# An antibody Fv against a bacterial acyl carrier protein

The surface this binder covers is a patch of helices and adjoining loops on a bacterial acyl carrier protein. Hydrophobic side chains lie among charged ones, and an acidic stretch near the C-terminus borders the site. Every structure and outcome here is computed, so the binding described is a prediction and has not been measured.

The target sequence: MKTEIRYGINAIRELLRATGRTPGDIFTEGFDPRDVDFGLSIIWAGLLWQNRDLTVEEVGDFCDEEDGRYVALIGEATEKLISAFRRSFGLKDDEESEGKN

The starting heavy and light variable domains: VH: DVQLQESGPSLVKPSQTLSLTCSVTGDSITSDEWSWIRKFPGNRLEYMGYVSSRGSTYYNPSLKSRISITRDTSKNQYYLDLNSVTTEDTATYYCANLNKFYWGQGTLVTVSA VL: DIVLTQSPATLSVTPGNSVSLSCRASQSVMEALHWYQQKSHESPRLLIKYAFVQGSGIPSRFSGSGSGTDFTLSINSVETEDFGMYFCQQDLVQPVTFGGGTKLEIK

Predicted starting complex, target first:
């Protein structure tokens, strides 16, 4: 299984559908990586871009194959999900936009 | 290994422009976003701004139009210019990559008449 | 700007004991909260990124928890090399902001 995590709009949409959380809920509350049900959903959504048939159960089994894999994947997923939320949800209302440099 | 190194004067007179260079080795400055941060006496840290991988910039509103961050991709360097300095700009200045959490060693700049 | 409030400002501890350092954000930063150690005359050293992710080469006695607005850095069995300043930093929303720091000192 390839483990490169990416969150495009479709990945975010699938995450929200699978978890019942809204973008606002995730943005304002964050998430606890020890909540494995939500954590696996986050990892799964980030892996869908390479395999649209991937299931959350398969991600769970994959994490079980090696000690520390879940921790590594949820760490990467967290970083990339935050980056995706910055792109999608008003990274800066008061940011001074520079033209081309 | 990525390394960042600040260079520039350690003493600047009030009303002058503070100019610093960050030399980056082990990574291309066009591959990521590169920042300047300063630490005042008393241990307060202030984020100053960045230059992006595409060369666009962000500046902390607290510095308004006094700050300029530029780069030279052929030298793999990026620069800080802070205009019209006062003694309140005395600080240790760091260049950093906050996506990969690399920091330079810092350079103390004193603004004094 | 998002204000990060660290407490306590100073924490005196006997080596071997465990401590917890607090960082509270004025609004949610999700998990985009990072912890640094800074010793005298050194640059900041990343300890914990994204609230809970161990930095590279950081001893397991350092751990992070929390999300949203309330974050904790825990140091289990403090060692003499751990004394110094500790800062939290958020980068969810520009400008990036830092906490005021907690000084960890020998009792």
């Amino acid at each position: 299984m390839k483990t490169e995590i990416r969150y495009g709009i479709n990945a975010i949409r699938e995450l929200l559908r699978a978890t019942g959380r809204t973008p606002g809920d995730i943005f304002t509350e964050g998430f606890d990586p020890r909540d494995v049900d939500f954590g696996l959903s986050i990892i799964w959504a980030g892996l869908l871009w390479q395999n649209r048939d991937l299931t959350v159960e398969e991600v769970g089994d994959f994490c079980d194959e090696e000690d520390g894999r879940y921790v590594a994947l949820i760490g990467e997923a967290t970083e990339k999900l935050i980056s995706a939320f910055r792109r999608s949800f008003g990274l800066k209302d008061d940011e001074e936009s520079e033209g081309k440099n | 290994d990525v390394q960042l190194q600040e260079s520039g004067p350690s003493l600047v007179k009030p009303s002058q422009t503070l100019s610093l260079t960050c030399s980056v080795t082990g990574d291309s400055i066009t591959s990521d976003e590169w920042s300047w941060i300063r630490k005042f006496p008393g241990n307060r840290l202030e984020y100053m701004g960045y230059v992006s991988s595409r060369g666009s910039t962000y500046y902390n509103p607290s510095l308004k139009s006094r700050i300029s961050i530029t780069r030279d991709t052929s030298k793999n360097q990026y620069y800080l210019d802070l205009n019209s300095v006062t003694t309140e700009d005395t600080a240790t200045y760091y260049c950093a990559n906050l996506n990969k959490f690399y920091w330079g060693q810092g350079t103390l700049v004193t603004v004094s008449a | 700007d998002i204000v990060l409030t660290q407490s306590p400002a100073t924490l005196s501890v006997t080596p071997g004991n465990s401590v917890s350092l607090s960082c509270r954000a004025s609004q949610s930063v999700m998990e985009a909260l990072h912890w640094y150690q800074q010793k005298s005359h050194e640059s900041p050293r990343l300890l914990i990124k994204y609230a809970f992710v161990q930095g590279s080469g950081i001893p397991s006695r350092f751990s992070g928890s929390g999300s949203g607005t309330d974050f904790t850095l825990s140091i289990n069995s403090v060692e003499t090399e751990d004394f110094g300043m500790y800062f939290c930093q958020q980068d969810l929303v520009q400008p990036v902001t830092f906490g005021g720091g907690t000084k960890l000192e020998i009792k």

Residues are numbered sequentially along each chain, without an antibody numbering scheme. In the starting model, the light chain makes most of the contacts, spanning the target's Ile26 to Pro33 and Ile74 to Arg86. The heavy chain reaches the acidic stretch, where heavy Tyr58 rests against the target's Glu95. Each variant is built on the running best and compared with it.

## The heavy chain beside the acidic stretch

What happens when heavy S52N puts an amide in place of a hydroxyl in CDR-H2? The variant ranks about the same, and the starting design remains the running best. Neither serine nor asparagine keeps a steady contact with the target, which may be why the exchange matters so little. The pose does shift, and light Ser28 loses its hydrogen bond to the backbone of the target's Thr28.

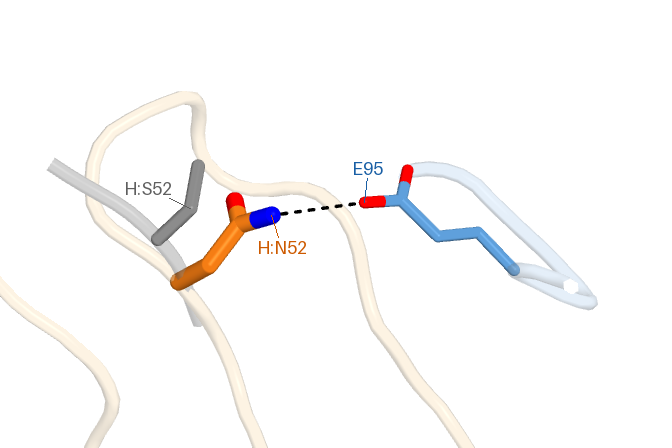
Heavy S52N near the target's Glu95, with the old side chain in gray, the new one in orange and target residues in blue. These views use one predicted model apiece and draw its polar contacts as dashes; the text counts only contacts that most of the models share.

## The light chain over the helices

How does CDR-L1 respond to light A32W? This edit is predicted to destabilize the complex severely, and it is dropped. Light Ala32 sits against the target's Ile82, offering just a methyl group. With tryptophan the model finds no reliable placement for the binder, so there are no new contacts to read. A reasonable inference is that the space beside Ile82 cannot hold an indole ring.

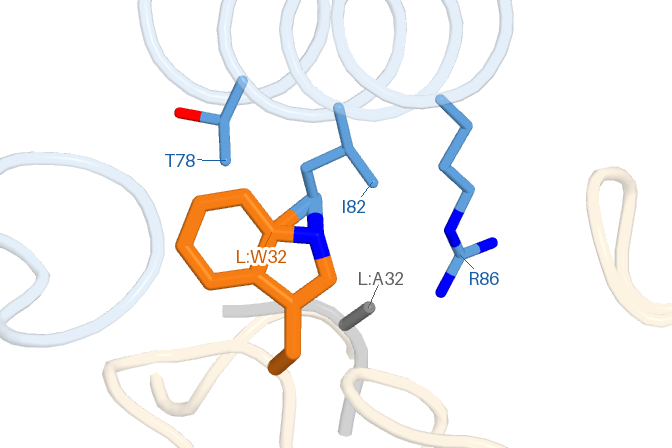
Light A32W with the target's Thr78, Ile82 and Arg86.

What about light D91A, which removes a carboxylate from CDR-L3? It ranks worse, so the aspartate stays. Light Asp91 forms a salt bridge with the target's Arg86, along with a hydrogen bond involving backbone. Alanine cannot pair with the arginine's charge, and the variant's pose becomes uncertain. The charge pair probably helps fix the loop against the helix.

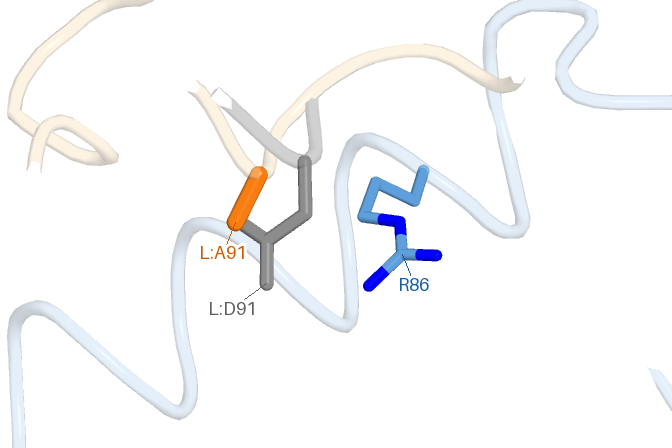
Light D91A with the target's Arg86.

Where does light A32Y, with a single aromatic ring and a hydroxyl, fall in the ranking? It ranks far worse and is set aside. The alanine's snug contact with the target's Ile82 again gives way to a complex that cannot be modelled with confidence. Since tyrosine and tryptophan differ in polarity but fare alike, bulk is the likely problem.

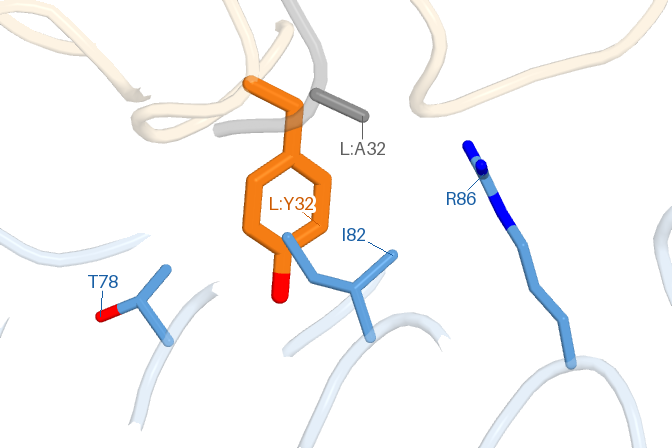
Light A32Y with the target's Thr78, Ile82 and Arg86.

What does light Y50N do in CDR-L2? The prediction is a strong destabilization, and the running best is unchanged. Light Tyr50 lies against the target's Glu79 and Ile82, and its broad ring suits both the isoleucine and the hydrocarbon part of the glutamate. Asparagine is shorter and more polar, and no dependable pose emerges with it. The target's Ile82 thus seems to favor a small neighbor at light position 32 and a large one at light position 50.

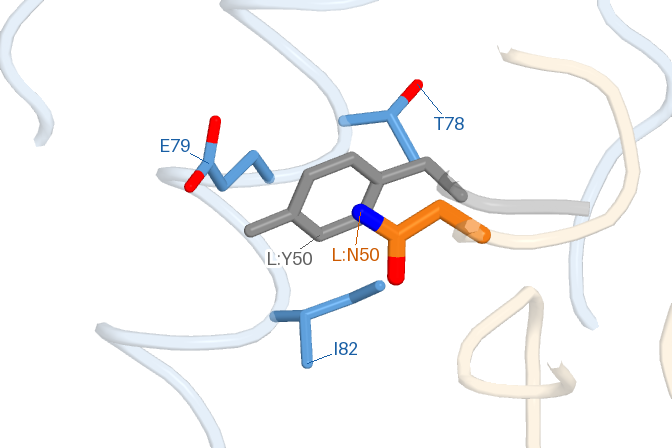
Light Y50N with the target's Thr78, Glu79 and Ile82.

How does one hydrophobic side chain compare with another in light M30L? Leucine ranks worse, and CDR-L1 keeps its methionine. Light Met30 nestles against the target's Ile26 and Phe27, whereas the leucine variant leaves the binder's position in doubt. Methionine is unbranched and flexible, so it may follow a contour that the shorter, forked leucine cannot.

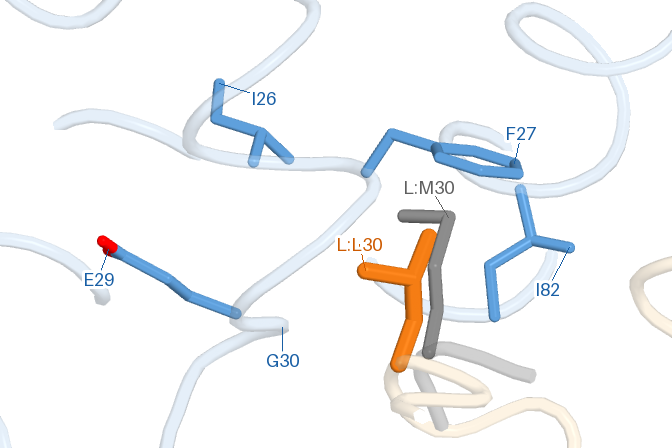
Light M30L with the target's Ile26, Phe27, Glu29, Gly30 and Ile82.

And what of the reverse exchange in CDR-L3, light L92M? It is predicted to stabilize the complex, and this variant becomes the running best. Light Leu92 touches only the target's Phe27. With a shift in pose, methionine keeps that contact and also reaches the target's Phe85, Arg86 and Leu91. Its length and flexibility plausibly let it settle among these side chains, and its sulfur is well suited to aromatic neighbors.

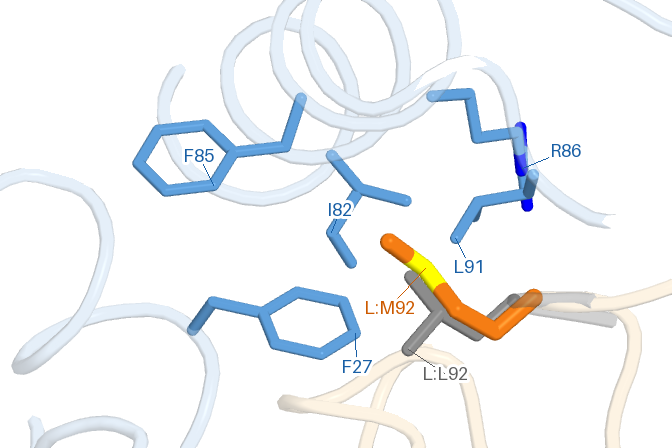
Light L92M with the target's Phe27, Ile82, Phe85, Arg86 and Leu91.

## Light-chain loops and the target's loops and helices

What follows when light Q94D adds a negative charge to CDR-L3? The variant ranks better, and the edit is carried forward alongside light L92M. The local contacts do not explain this, since glutamine and aspartate both only graze the target's Asp93. The visible change is on the other chain, where heavy Ser52 and heavy Ser56 gain hydrogen bonds to the target's Glu95. The edit may act indirectly, by altering how the acidic stretch lies across the binder.

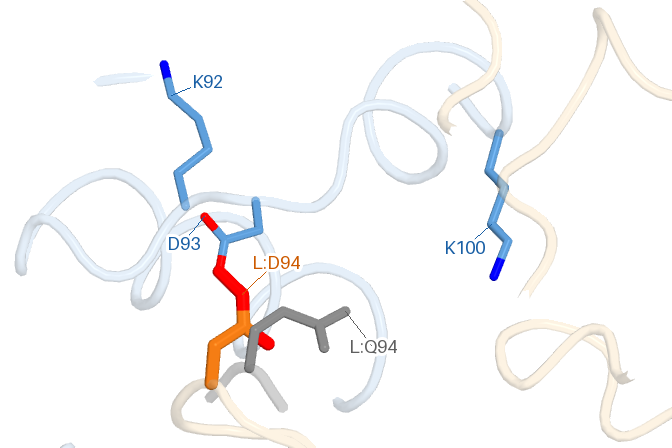
Light Q94D with the target's Lys92, Asp93 and Lys100.

What does a charge reversal in CDR-L1, light E31K, do to the complex? A large predicted destabilization follows, and the edit is discarded. Light Glu31 fits against the target's Gly30, Phe31 and Thr78 and hydrogen bonds to the backbone of Phe31. With lysine, the model cannot settle on a binding arrangement. Its longer chain may not fit, and its ammonium group cannot accept a hydrogen bond as a carboxylate can.

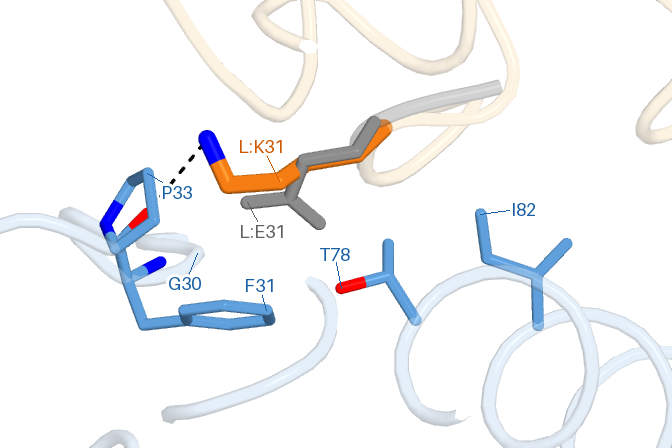
Light E31K with the target's Gly30, Phe31, Pro33, Thr78 and Ile82.

How do light A32T and light Y50N fare together? The pair ranks far worse, and neither edit is kept. Both original residues touch the target's Ile82, with the tyrosine also covering Glu79, and the variant has no trustworthy pose. Light Y50N was already very damaging alone on the starting design and could account for the whole drop. We therefore cannot tell whether threonine is tolerated at light position 32.

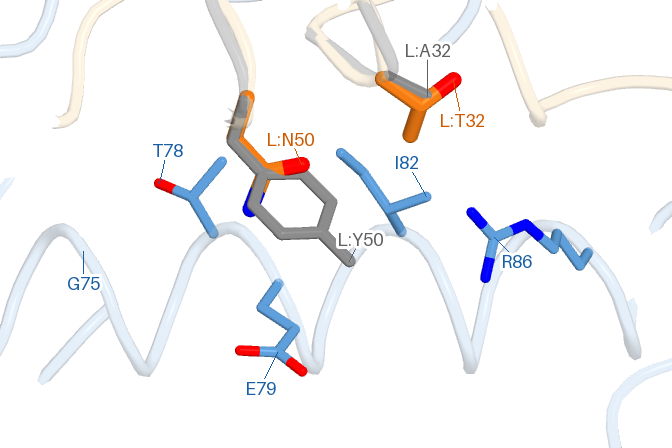
Light A32T and light Y50N, with the variant laid onto the earlier design's pose, beside the target's Gly75, Thr78, Glu79, Ile82 and Arg86.

## CDR-H2 and its light-chain partners

What results from heavy R54W in CDR-H2 combined with light D94S in CDR-L3? Together they are predicted to destabilize the complex, so the running best stands. Heavy Arg54 lies against the target's Glu95, holding it with a salt bridge and a hydrogen bond involving backbone. Tryptophan gives these up and only brushes the target's Lys100 and Asn101. Light position 94 trades a faint contact with the target's Asp93 for equally faint ones with Leu91 and Lys92.

The pose shifts as well. Heavy Tyr50 gains packing and a hydrogen bond with the target's Glu95, while heavy Ser52 loses its bond to that residue and heavy Asn99 leaves the target's Lys100. Losing the arginine's charge pair is a plausible cost, but the effects of the two edits cannot be separated.

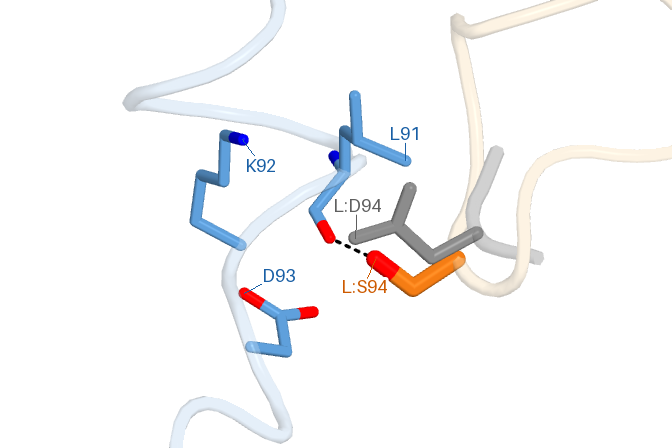
Light D94S with the target's Leu91, Lys92 and Asp93.

What does heavy S52N do on a design that now carries light L92M and light Q94D? The ranking is again essentially unchanged, and the edit is not adopted. Here the serine hydrogen bonds to the target's Glu95. Asparagine still leans on Glu95 but bonds to the target's Asp93 instead. Heavy Arg54 gains a salt bridge with Asp93, while heavy Ser56 loses its bond to Glu95. These polar exchanges appear roughly to cancel.

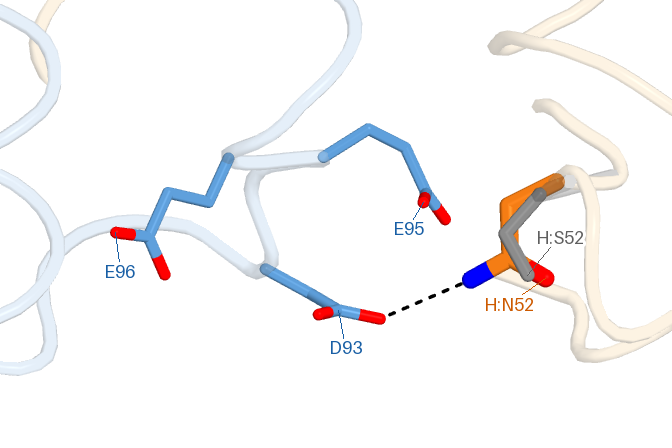
Heavy S52N with the target's Asp93, Glu95 and Glu96.

What if heavy S52N is paired with light E31N? This variant ranks far better and becomes the running best, with both edits retained. Light Asn31 preserves the hydrogen bond to the backbone of the target's Phe31 and still packs against that residue, but gives up the glutamate's contacts with Gly30 and Thr78. Heavy Asn52 rests on the target's Glu95 without the serine's hydrogen bond. Heavy Ser56 also loses its bond to Glu95, heavy Asn99 parts from the target's Lys100, and heavy Glu33 comes close to the like charge of Glu95.

Those mostly lost contacts do not explain so large a gain. Because heavy S52N alone changed little on the same design, light E31N is implicated, either by itself or in concert with its partner. A short, neutral amide may satisfy the backbone without the cost of partly burying a charge. That reading also fits the poor showing of the long, charged lysine.

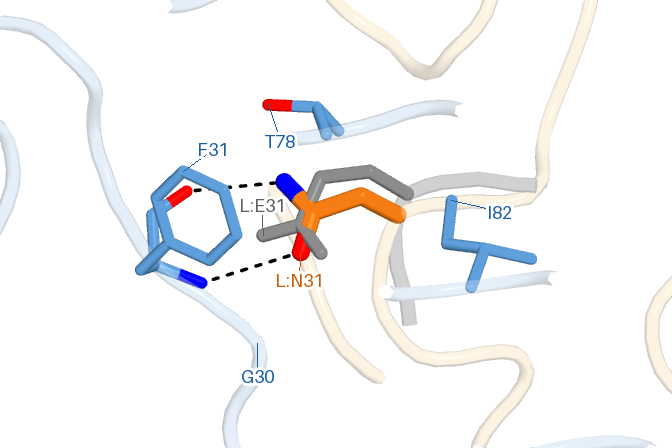
Light E31N with the target's Gly30, Phe31, Thr78 and Ile82.

How does a hydrocarbon side chain compare with the amide in heavy N52L? The predicted stability holds about level, and asparagine is retained. Packing moves from the target's Glu95 to its Asp94, and heavy Glu33 no longer sits close to the charge of Glu95. Serine, asparagine and leucine have each made little difference in these single exchanges, suggesting a permissive position.

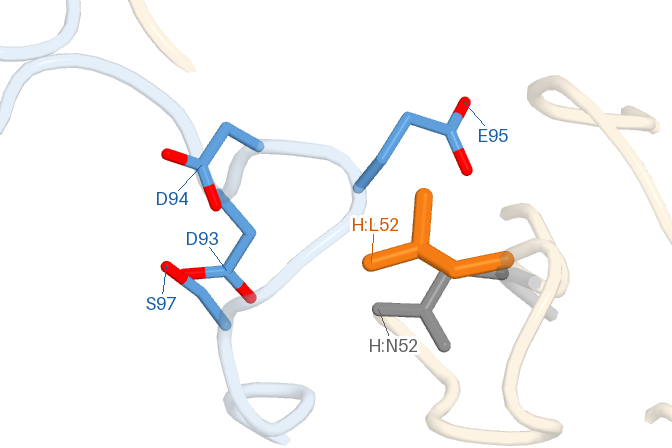
Heavy N52L with the target's Asp93, Asp94, Glu95 and Ser97.

What is the effect of heavy Y50V, nearby in CDR-H2? It ranks about the same, leaving the running best in place. Heavy Tyr50 hydrogen bonds to both the side chain and the backbone of the target's Asp93, while valine makes no lasting contact. Those bonds seem to contribute little, perhaps because water or other polar groups can replace them. Compare light Tyr50, whose packing against a helix appears far harder to replace.

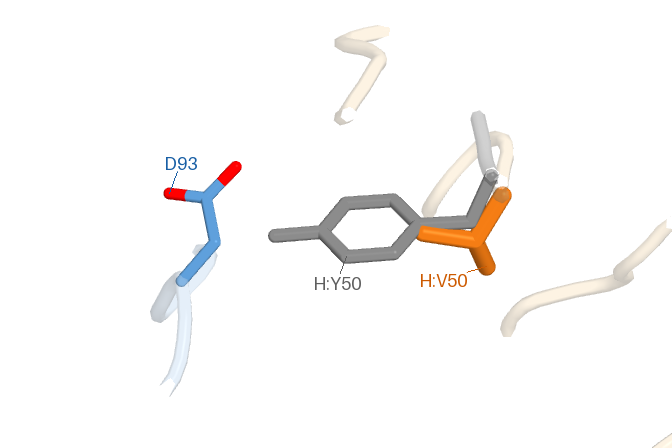
Heavy Y50V with the target's Asp93.

## What this surface asks of a binder

The best design overall carries heavy S52N with light E31N, L92M and Q94D. It ranks far better than the start, and its interface is modelled with confidence.

Its sequences are: VH: DVQLQESGPSLVKPSQTLSLTCSVTGDSITSDEWSWIRKFPGNRLEYMGYVNSRGSTYYNPSLKSRISITRDTSKNQYYLDLNSVTTEDTATYYCANLNKFYWGQGTLVTVSA VL: DIVLTQSPATLSVTPGNSVSLSCRASQSVMNALHWYQQKSHESPRLLIKYAFVQGSGIPSRFSGSGSGTDFTLSINSVETEDFGMYFCQQDMVDPVTFGGGTKLEIK

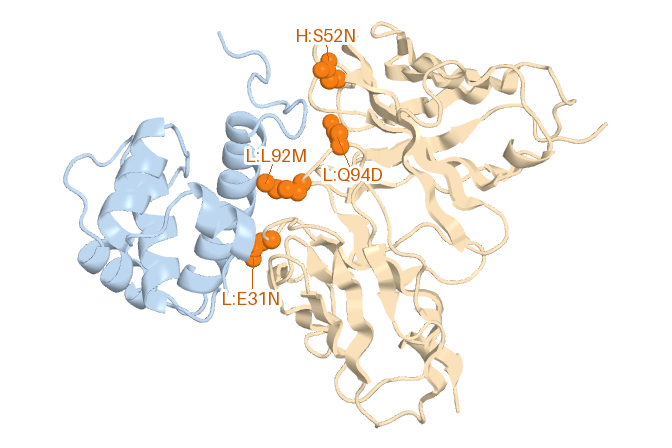
The whole final complex, with the target in pale blue, the binder in pale orange and the side chains that differ from the start as orange spheres.

The predictions favor an interface carried mainly by the light chain, with flexible hydrophobic side chains at light positions 30 and 92. In the final model both methionines meet the target's Phe27 and Phe85, and leucine ranks worse at either position. Around the target's Ile82, the preferred pairing is a small light Ala32 and an aromatic light Tyr50.

The favored polar residues are a short, neutral light Asn31 at the backbone of the target's Phe31 and an acidic light Asp91 opposite Arg86. Aspartate is also preferred at light position 94, where the final model shows a salt bridge to the target's Lys92 and a backbone-to-backbone hydrogen bond with Leu91. Along the acidic stretch, heavy positions 50 and 52 appear tolerant, while heavy Arg54 is worth keeping on the weaker evidence of a paired edit.

The predictions argue against aromatic bulk at light position 32, lysine at light position 31, and the loss of either the light Tyr50 ring or the light Asp91 charge. They favor a close fit against the helices and the loop around the target's Phe31, and appear much less sensitive to individual hydrogen bonds along the acidic stretch.